The surface covered by the binder consisted mainly of a loop and a short stretch of strand on the target, a DUF5666 domain-containing protein from a Planctomycetaceae bacterium. The starting design, a minibinder of 69 residues, met this surface with two helices.

Target sequence: MKNRRVFLGTVLSLAGVCLLSDVRIADAKGGGTVTEISLSPVGGARGKGKAKYKVAGSERELQIEAELGRSLRGVSVQFLVNSNVVATLTTDAFGKVGFSANTKEGANVPNISPGTVVQVKRTGGAVLLQGTF

Starting binder sequence: SAEARLAQLMFDSNQFFERLKAAGAGPETREEFKRFSRRVNAEMDALETDEERVREFEREFAELKRRLQ

This is the structural model for those sequences.
């Protein structure tokens, strides 16, 4: 199965709870898969982001990007996977920040499966963006 | 839980590896650490772990840090 959509168990939403994770799956180079999700604002936050997860044989790669706006330039943020911190980073002058880890390069990469939640939060503060694989 | 401890270990391991690279660690030192990292990744791939197994990895990581710094 080369291209497919993965829907989380609850797809329908009612007021304030309709969060459909737009999951895109594509073949990865080398015969694996790449899954991509969008990270959407929560709690009145602004911004957007995405997370990509690649699996090809024993290779696993996780990429997370966020654009939080200029009001959050130069601040410390954290990327979380299922509530576990995977990176602590500082946003640039435009409030942008990115993270990448690949097992082939010696990094440890968490296992990503359907239902895995990715969050971007201010260090010591609120969750700003969220998406679900 | 075992899963939470393993997640913390993975974060700490990645931070240490970045420090090794920033300090100019050579290929042999980096490869030794990568061998440890591959074993941690395999534990995650198996999706079967317990606290005793994770504590063994934590002890090994501590020893590796002392040797490679």
């Amino acid at each position: 199965m080369k291209n497919r959509r993965v829907f989380l168990g609850t797809v329908l939403s009612l007021a304030g709870v309709c969060l459909l994770s737009d999951v895109r799956i594509a073949d990865a180079k080398g015969g694996g898969t790449v899954t991509e999700i969008s990270l959407s604002p929560v709690g009145g936050a602004r911004g957007k982001g995405k997370a990509k997860y690649k699996v090809a044989g024993s290779e696993r790669e996780l990429q997370i990007e966020a654009e939080l706006g200029r009001s959050l330039r130069g601040v410390s943020v954290q990327f979380l996977v299922n509530s576990n911190v995977v990176a602590t980073l500082t946003t640039d002058a435009f409030g942008k920040v990115g993270f990448s880890a690949n097992t082939k390069e010696g990094a440890n990469v968490p296992n990503i499966s359907p239902g895995t939640v990715v969050q971007v939060k201010r260090t010591g503060g609120a969750v700003l963006l969220q998406g679900t694989f | 839980s075992a899963e939470a401890r393993l997640a913390q270990l993975m974060f700490d391991s990645n931070q240490f590896f970045e420090r090794l690279k920033a300090a100019g660690a050579g290929p042999e030192t980096r490869e030794e650490f990568k061998r440890f990292s591959r074993r941690v990744n395999a534990e995650m791939d198996a999706l079967e772990t317990d606290e005793e197994r994770v504590r063994e990895f934590e002890r090994e990581f501590a020893e590796l840090k002392r040797r490679l710094q």

All structures and binding outcomes described here were predicted by computation, and none was measured.

The binder's first helix lay against the target strand from Asn84 to Ala87, and both helices touched the target loop running from Thr103 to Asn111. Each trial altered the baseline, meaning the best design up to that point.

The first trial, M44L in the second helix, improved the modelled interface and became the baseline. Met44 had rested against target Pro110 and Asn111, whereas leucine only grazed Arg60, Asn108, Val109 and Asn111. The benefit may have come through its neighbours, since binder Asn41 gained packing against target Asn108, and binder Asp45 gained a hydrogen bond to Asn111.

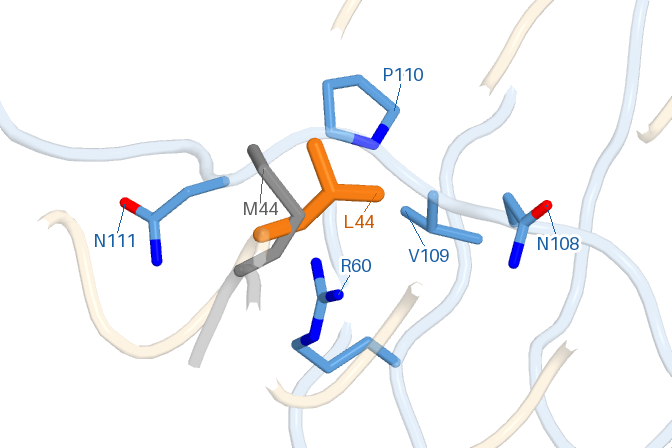
M44L is shown with the old side chain in gray, the new one in orange, and target Arg60 and Asn108 to Asn111 in blue. These views use one predicted model apiece and draw its polar contacts as dashes; the text follows the consensus of the predictions, so the two can differ.

D45E, at the next position, was predicted to be beneficial and was carried forward. Glutamate kept the packing and salt bridge with target Arg60 but gave up the hydrogen bond to Asn111. Its extra methylene may have let the charges meet more comfortably in this design, although the contacts alone did not explain the gain.

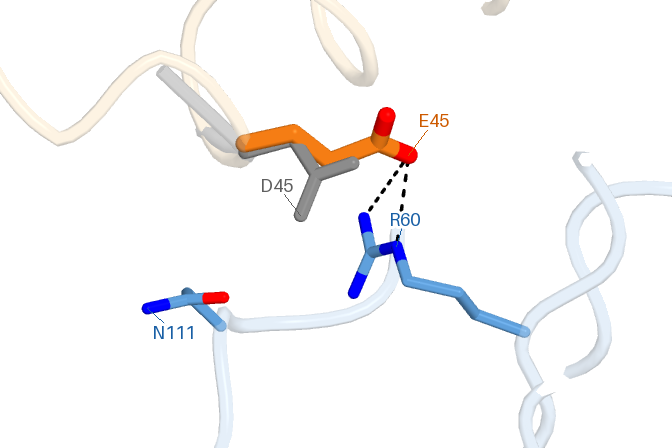
D45E is shown beside target Arg60 and Asn111.

In the first helix, F11L was predicted to be neutral, and the baseline stood. Phenylalanine had covered target Val85, Val86 and Ala87, while leucine reached only the two valines. A sizeable aliphatic group could apparently do the work of the ring on this hydrophobic strand.

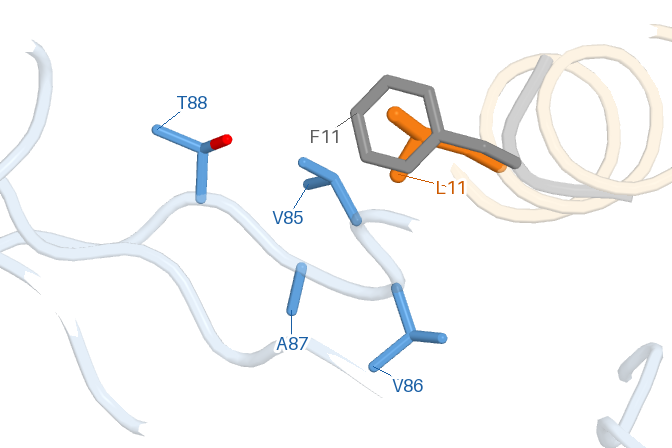
F11L is shown with target Val85, Val86, Ala87 and Thr88.

Together, N41L and E45S in the second helix were predicted to destabilize the complex severely and were discarded. Asn41 had touched target Thr103 and Asn108 and formed hydrogen bonds to Asn108 and the backbone of Ala107 and Val109, while Glu45 had paired with Arg60. Without the amide and the charge, the binder could not be placed reliably. This trial could not divide the blame between the replacements.

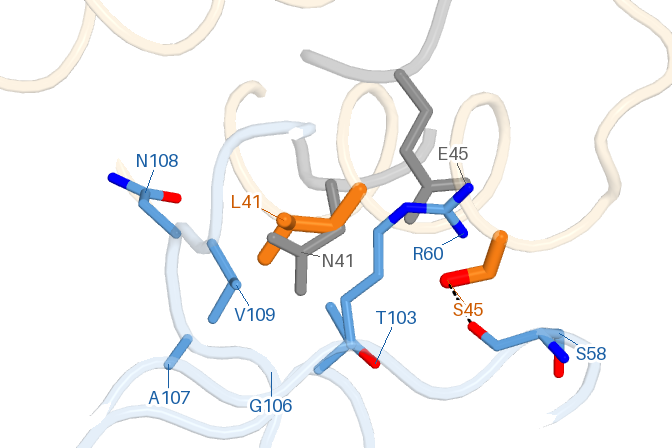
N41L and E45S are shown near target Arg60, Thr103 and Gly106 to Val109.

With F11A, the modelled interface deteriorated sharply, so Phe11 stayed. Alanine touched only target Val86, losing Val85 and Ala87. Since leucine had been tolerated, the position seemed to need enough nonpolar bulk to extend along the strand.

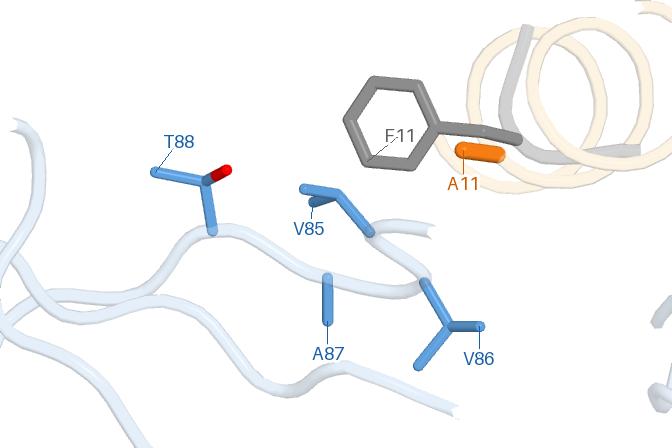
F11A is shown with the target strand from Val85 to Thr88.

The replacement N14Y, in the first helix, was predicted to be very harmful and was rejected. Asn14 had nestled against target Ala107 and Asn108, making a hydrogen bond to the backbone of the latter. The variant had no dependable docked structure, plausibly because a large ring could not reproduce that close polar fit.

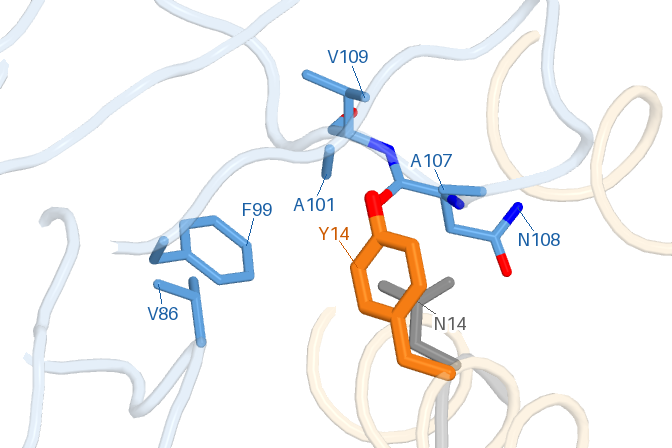
N14Y is shown with target residues including Val86, Ala107, Asn108 and Val109.

T29S left the modelled interface essentially unchanged and was not adopted. Neither threonine nor serine at this second-helix position made lasting contact with the target, so the lost methyl group probably mattered little.

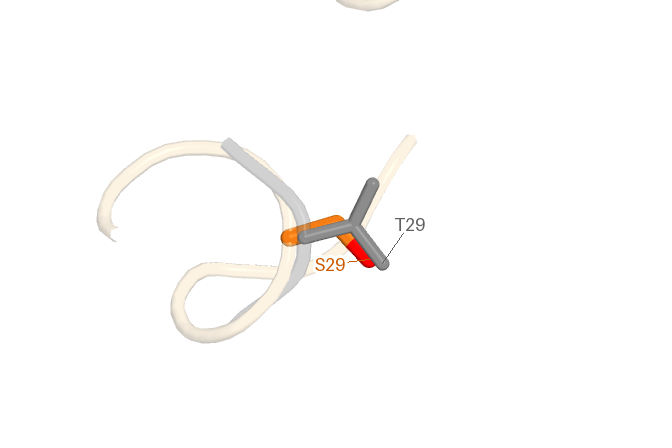
T29S is shown with no target residue near enough to be drawn.

L47T, in the binder loop after the second helix, was predicted to be harmless, but the baseline kept leucine. Leu47 had leaned on target Asn111, while threonine found no regular partner. This peripheral contact appeared dispensable.

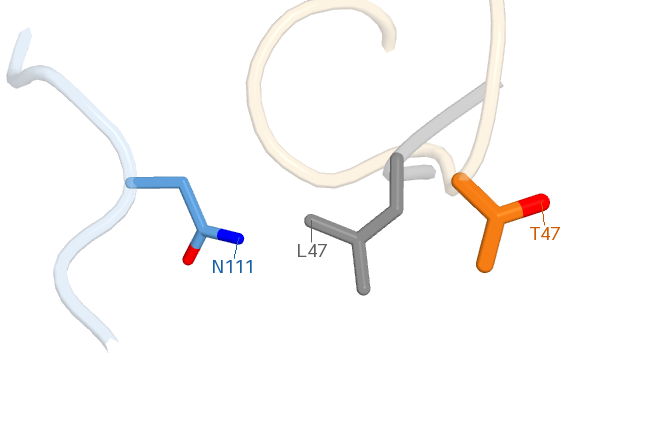
L47T is shown beside target Asn111.

The next trial combined R5A and L44V, a pair that was predicted to stabilize the complex and entered the baseline. Position 5, in the first helix, had no persistent target contact before or after. Valine settled against target Pro110 and Asn111, where leucine had only brushed the surface, although binder Met10 lost its packing with Val109 and binder Asn41 its packing with Asn108. A compact, branched side chain may have suited this end of the loop, but neither replacement was tested alone.

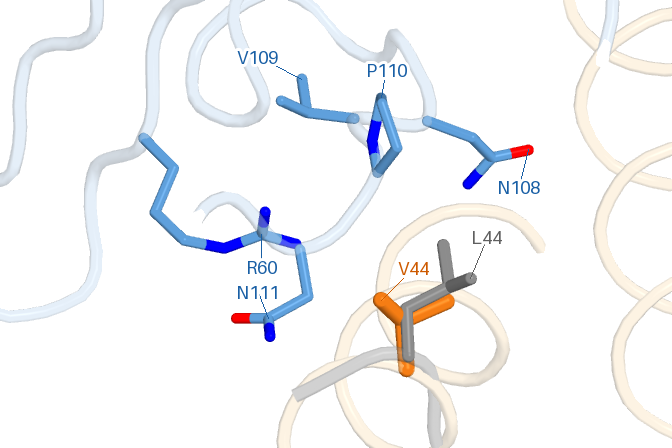
L44V is shown with target Arg60 and Asn108 to Asn111.

S37Y, in the second helix, was predicted to be strongly deleterious and was dropped. Ser37 had made hydrogen bonds to the backbone of target Gly106 and, through both its side chain and its backbone, to Asn108. No convincing arrangement of the complex emerged with tyrosine. Its hydroxyl lies much farther from the main chain than that of serine, and the ring probably crowded the loop.

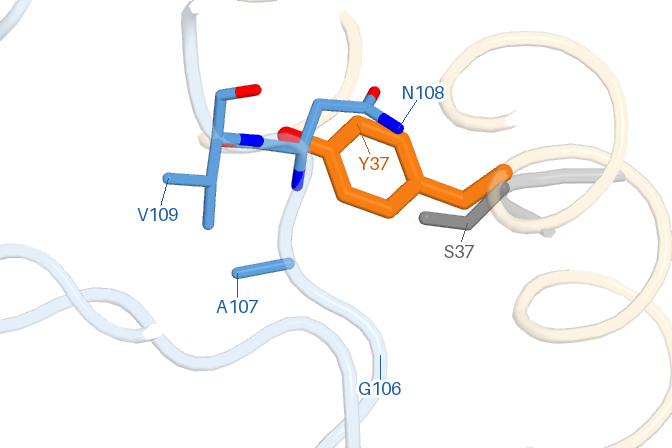
S37Y is shown with target Gly106, Ala107, Asn108 and Val109.

The reversion E45D was predicted to be neutral, leaving Glu45 in place. Aspartate lost the packing and salt bridge with target Arg60 and formed a hydrogen bond to Asn111, as did binder Glu48. Binder Met10 regained target Val109, while binder Val44 and Leu47 parted from Pro110 and Asn111, respectively. The gains may have offset the losses, suggesting that glutamate's earlier advantage depended on the surrounding residues.

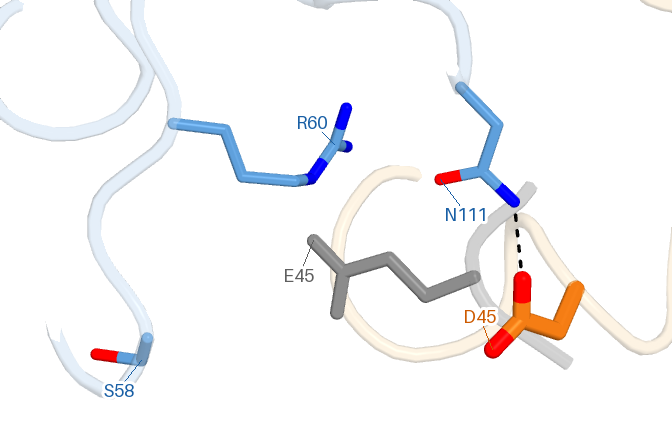
E45D is shown with target Ser58, Arg60 and Asn111.

S13T, in the first helix, made the modelled interface deteriorate, and serine was retained. Both residues formed a hydrogen bond to target Asn108, and binder Asn41 even recovered its packing there. The contacts did not explain the decline, though the added methyl group may have fitted awkwardly.

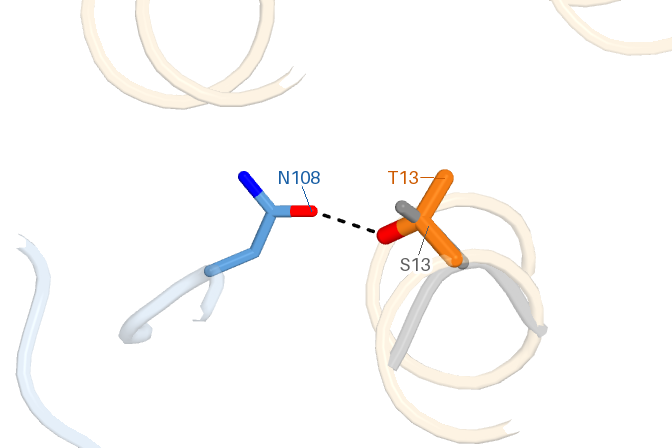
S13T is shown beside target Asn108.

Earlier in the same helix, A7L was predicted to destabilize the complex greatly and was set aside. Leucine kept alanine's contact with target Asn84 and added Pro110, and other binder residues gained contacts with Arg60, Val109 and Asn111. However, binder Ser37 and Asn41 each lost a hydrogen bond to target Asn108, and Glu45 lost its packing against Arg60. The added bulk may have shifted the binder, trading well-placed interactions for less useful ones.

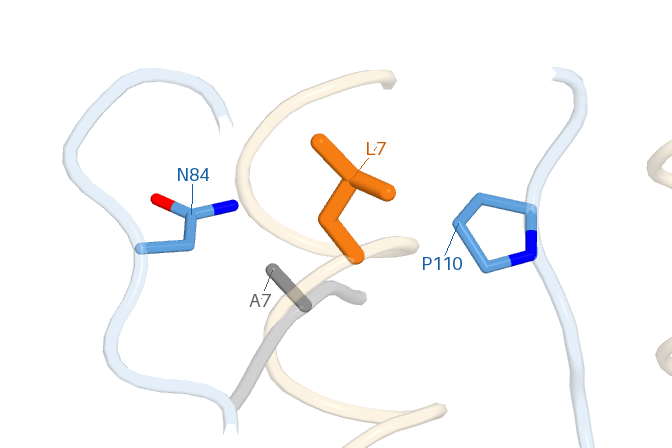
A7L is shown with target Asn84 and Pro110.

Tried alone, N41L was predicted to be highly deleterious, and the baseline was unchanged. The binder again lacked a reliable position on the target. Leucine resembles asparagine in size, but its side chain could not supply the hydrogen bonds to target Ala107, Asn108 and Val109. This replacement was probably sufficient to account for the earlier result with E45S.

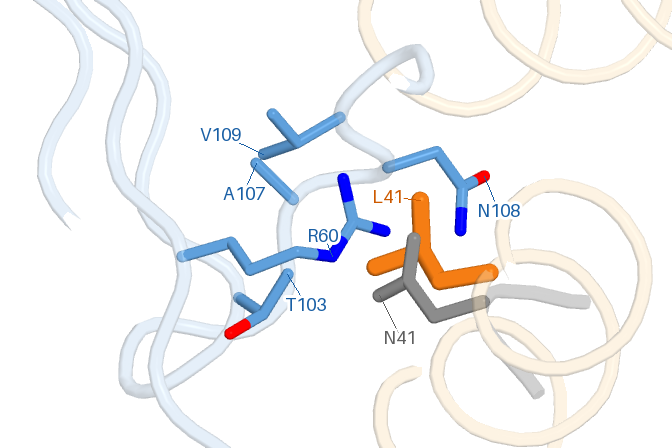
N41L is shown with target Arg60, Thr103 and Ala107 to Val109.

M10Y, in the first helix, was predicted to be severely harmful and was not kept. Met10 had lain against target Asn108 and Pro110, but with tyrosine the placement of the binder became uncertain. A flexible methionine could presumably follow the contour of the loop where a rigid ring could not.

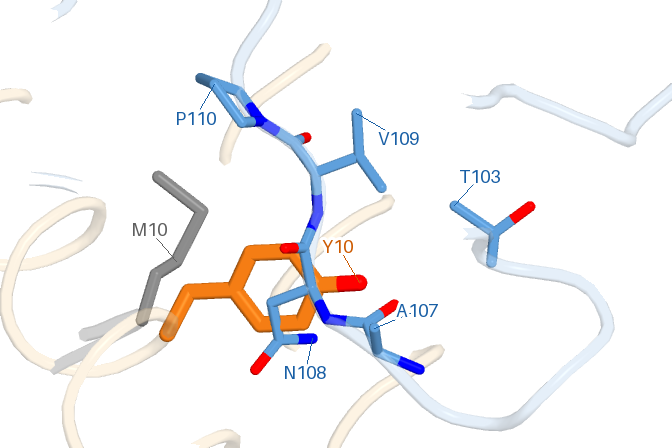
M10Y is shown with target Thr103 and Ala107 to Pro110.

After V40Q in the second helix, the modelled interface deteriorated greatly, so valine remained. Glutamine still touched target Asn108, but the first helix changed partners. Binder Phe11 lost Val85 and Ala87, Ala7 moved from Asn84 to Pro110, Gln8 picked up Asn84, and Met10 gained Val109. The longer, polar side chain seemed to disturb packing on the target strand from a distance.

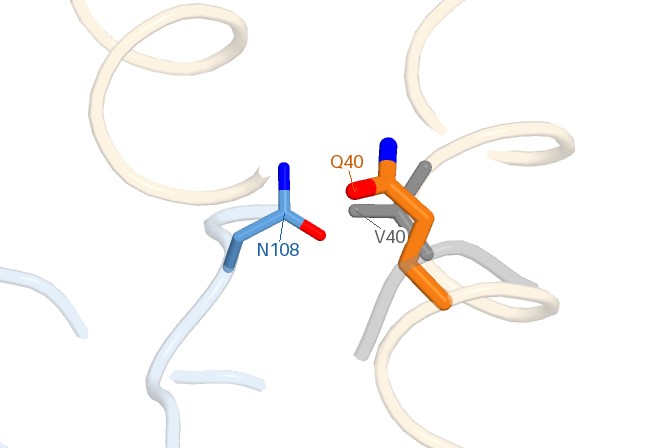
V40Q is shown beside target Asn108.

F17Y was predicted to be harmless, though it did not displace the baseline. Either ring at this first-helix position rested on target Gly106, and the added hydroxyl was apparently accommodated without finding a partner.

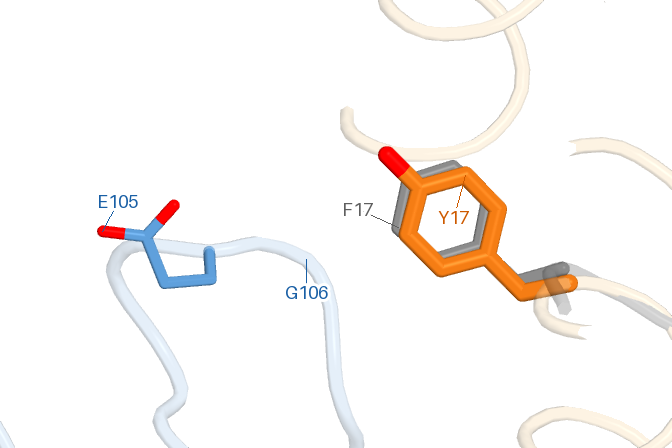
F17Y is shown with target Glu105 and Gly106.

M10F was predicted to destabilize the complex substantially and was rejected. Phenylalanine added target Val109 to methionine's contacts with Asn108 and Pro110, and binder Asn41 gained a hydrogen bond to Arg60. Yet binder Ser37 and Asn41 each lost a hydrogen bond to Asn108, as they had with A7L, and Val44 left Pro110. Taken with M10Y, this implicated the aromatic ring itself, with or without a hydroxyl.

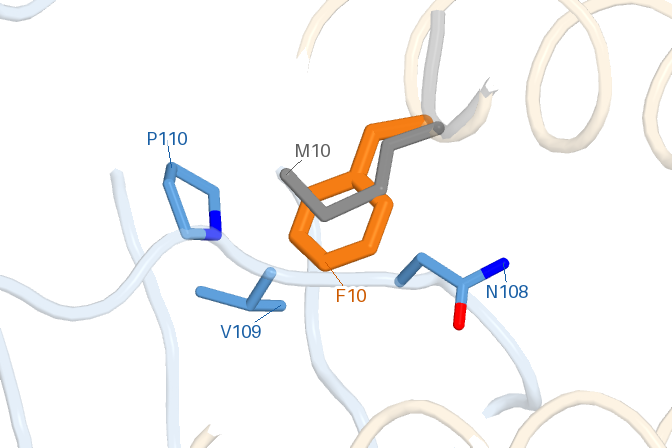
M10F is shown with target Asn108, Val109 and Pro110.

The best design overall carried R5A, M44V and D45E relative to the start, and its modelled interface was greatly improved and confidently predicted.

Final binder sequence: SAEAALAQLMFDSNQFFERLKAAGAGPETREEFKRFSRRVNAEVEALETDEERVREFEREFAELKRRLQ

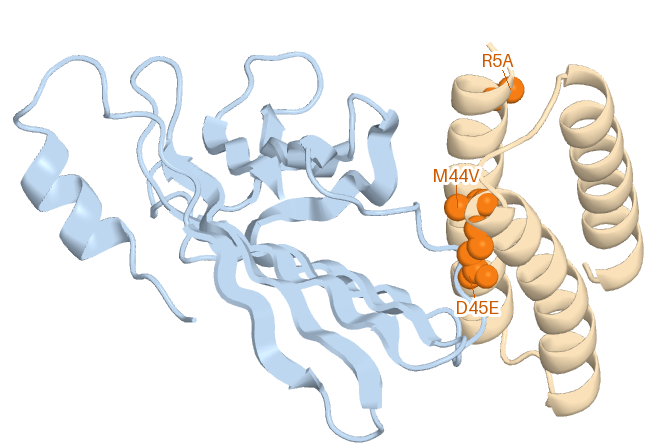
The whole final complex is shown with the target in pale blue, the binder in pale orange, and the side chains that differ from the start as orange spheres.

Above all, the predictions favored small polar side chains around target Asn108. Binder Ser13, Asn14, Ser37 and Asn41 supplied hydrogen bonds to that residue and the nearby backbone. Around them, the preferred nonpolar residues were a small Ala7, a flexible Met10 and a compact Val40, with phenylalanine or leucine at position 11 covering the target strand. Valine at 44, introduced with Ala5, accompanied the best result, and in that setting either acidic residue served at 45. Positions 17, 29 and 47 tolerated the replacements tried.

The predictions disfavored aromatic rings at binder positions 10, 14 and 37, larger side chains at 7, 13 and 40, alanine at 11, and leucine in place of the amide at 41. Additional contacts did not rescue designs that lost hydrogen bonds to target Asn108.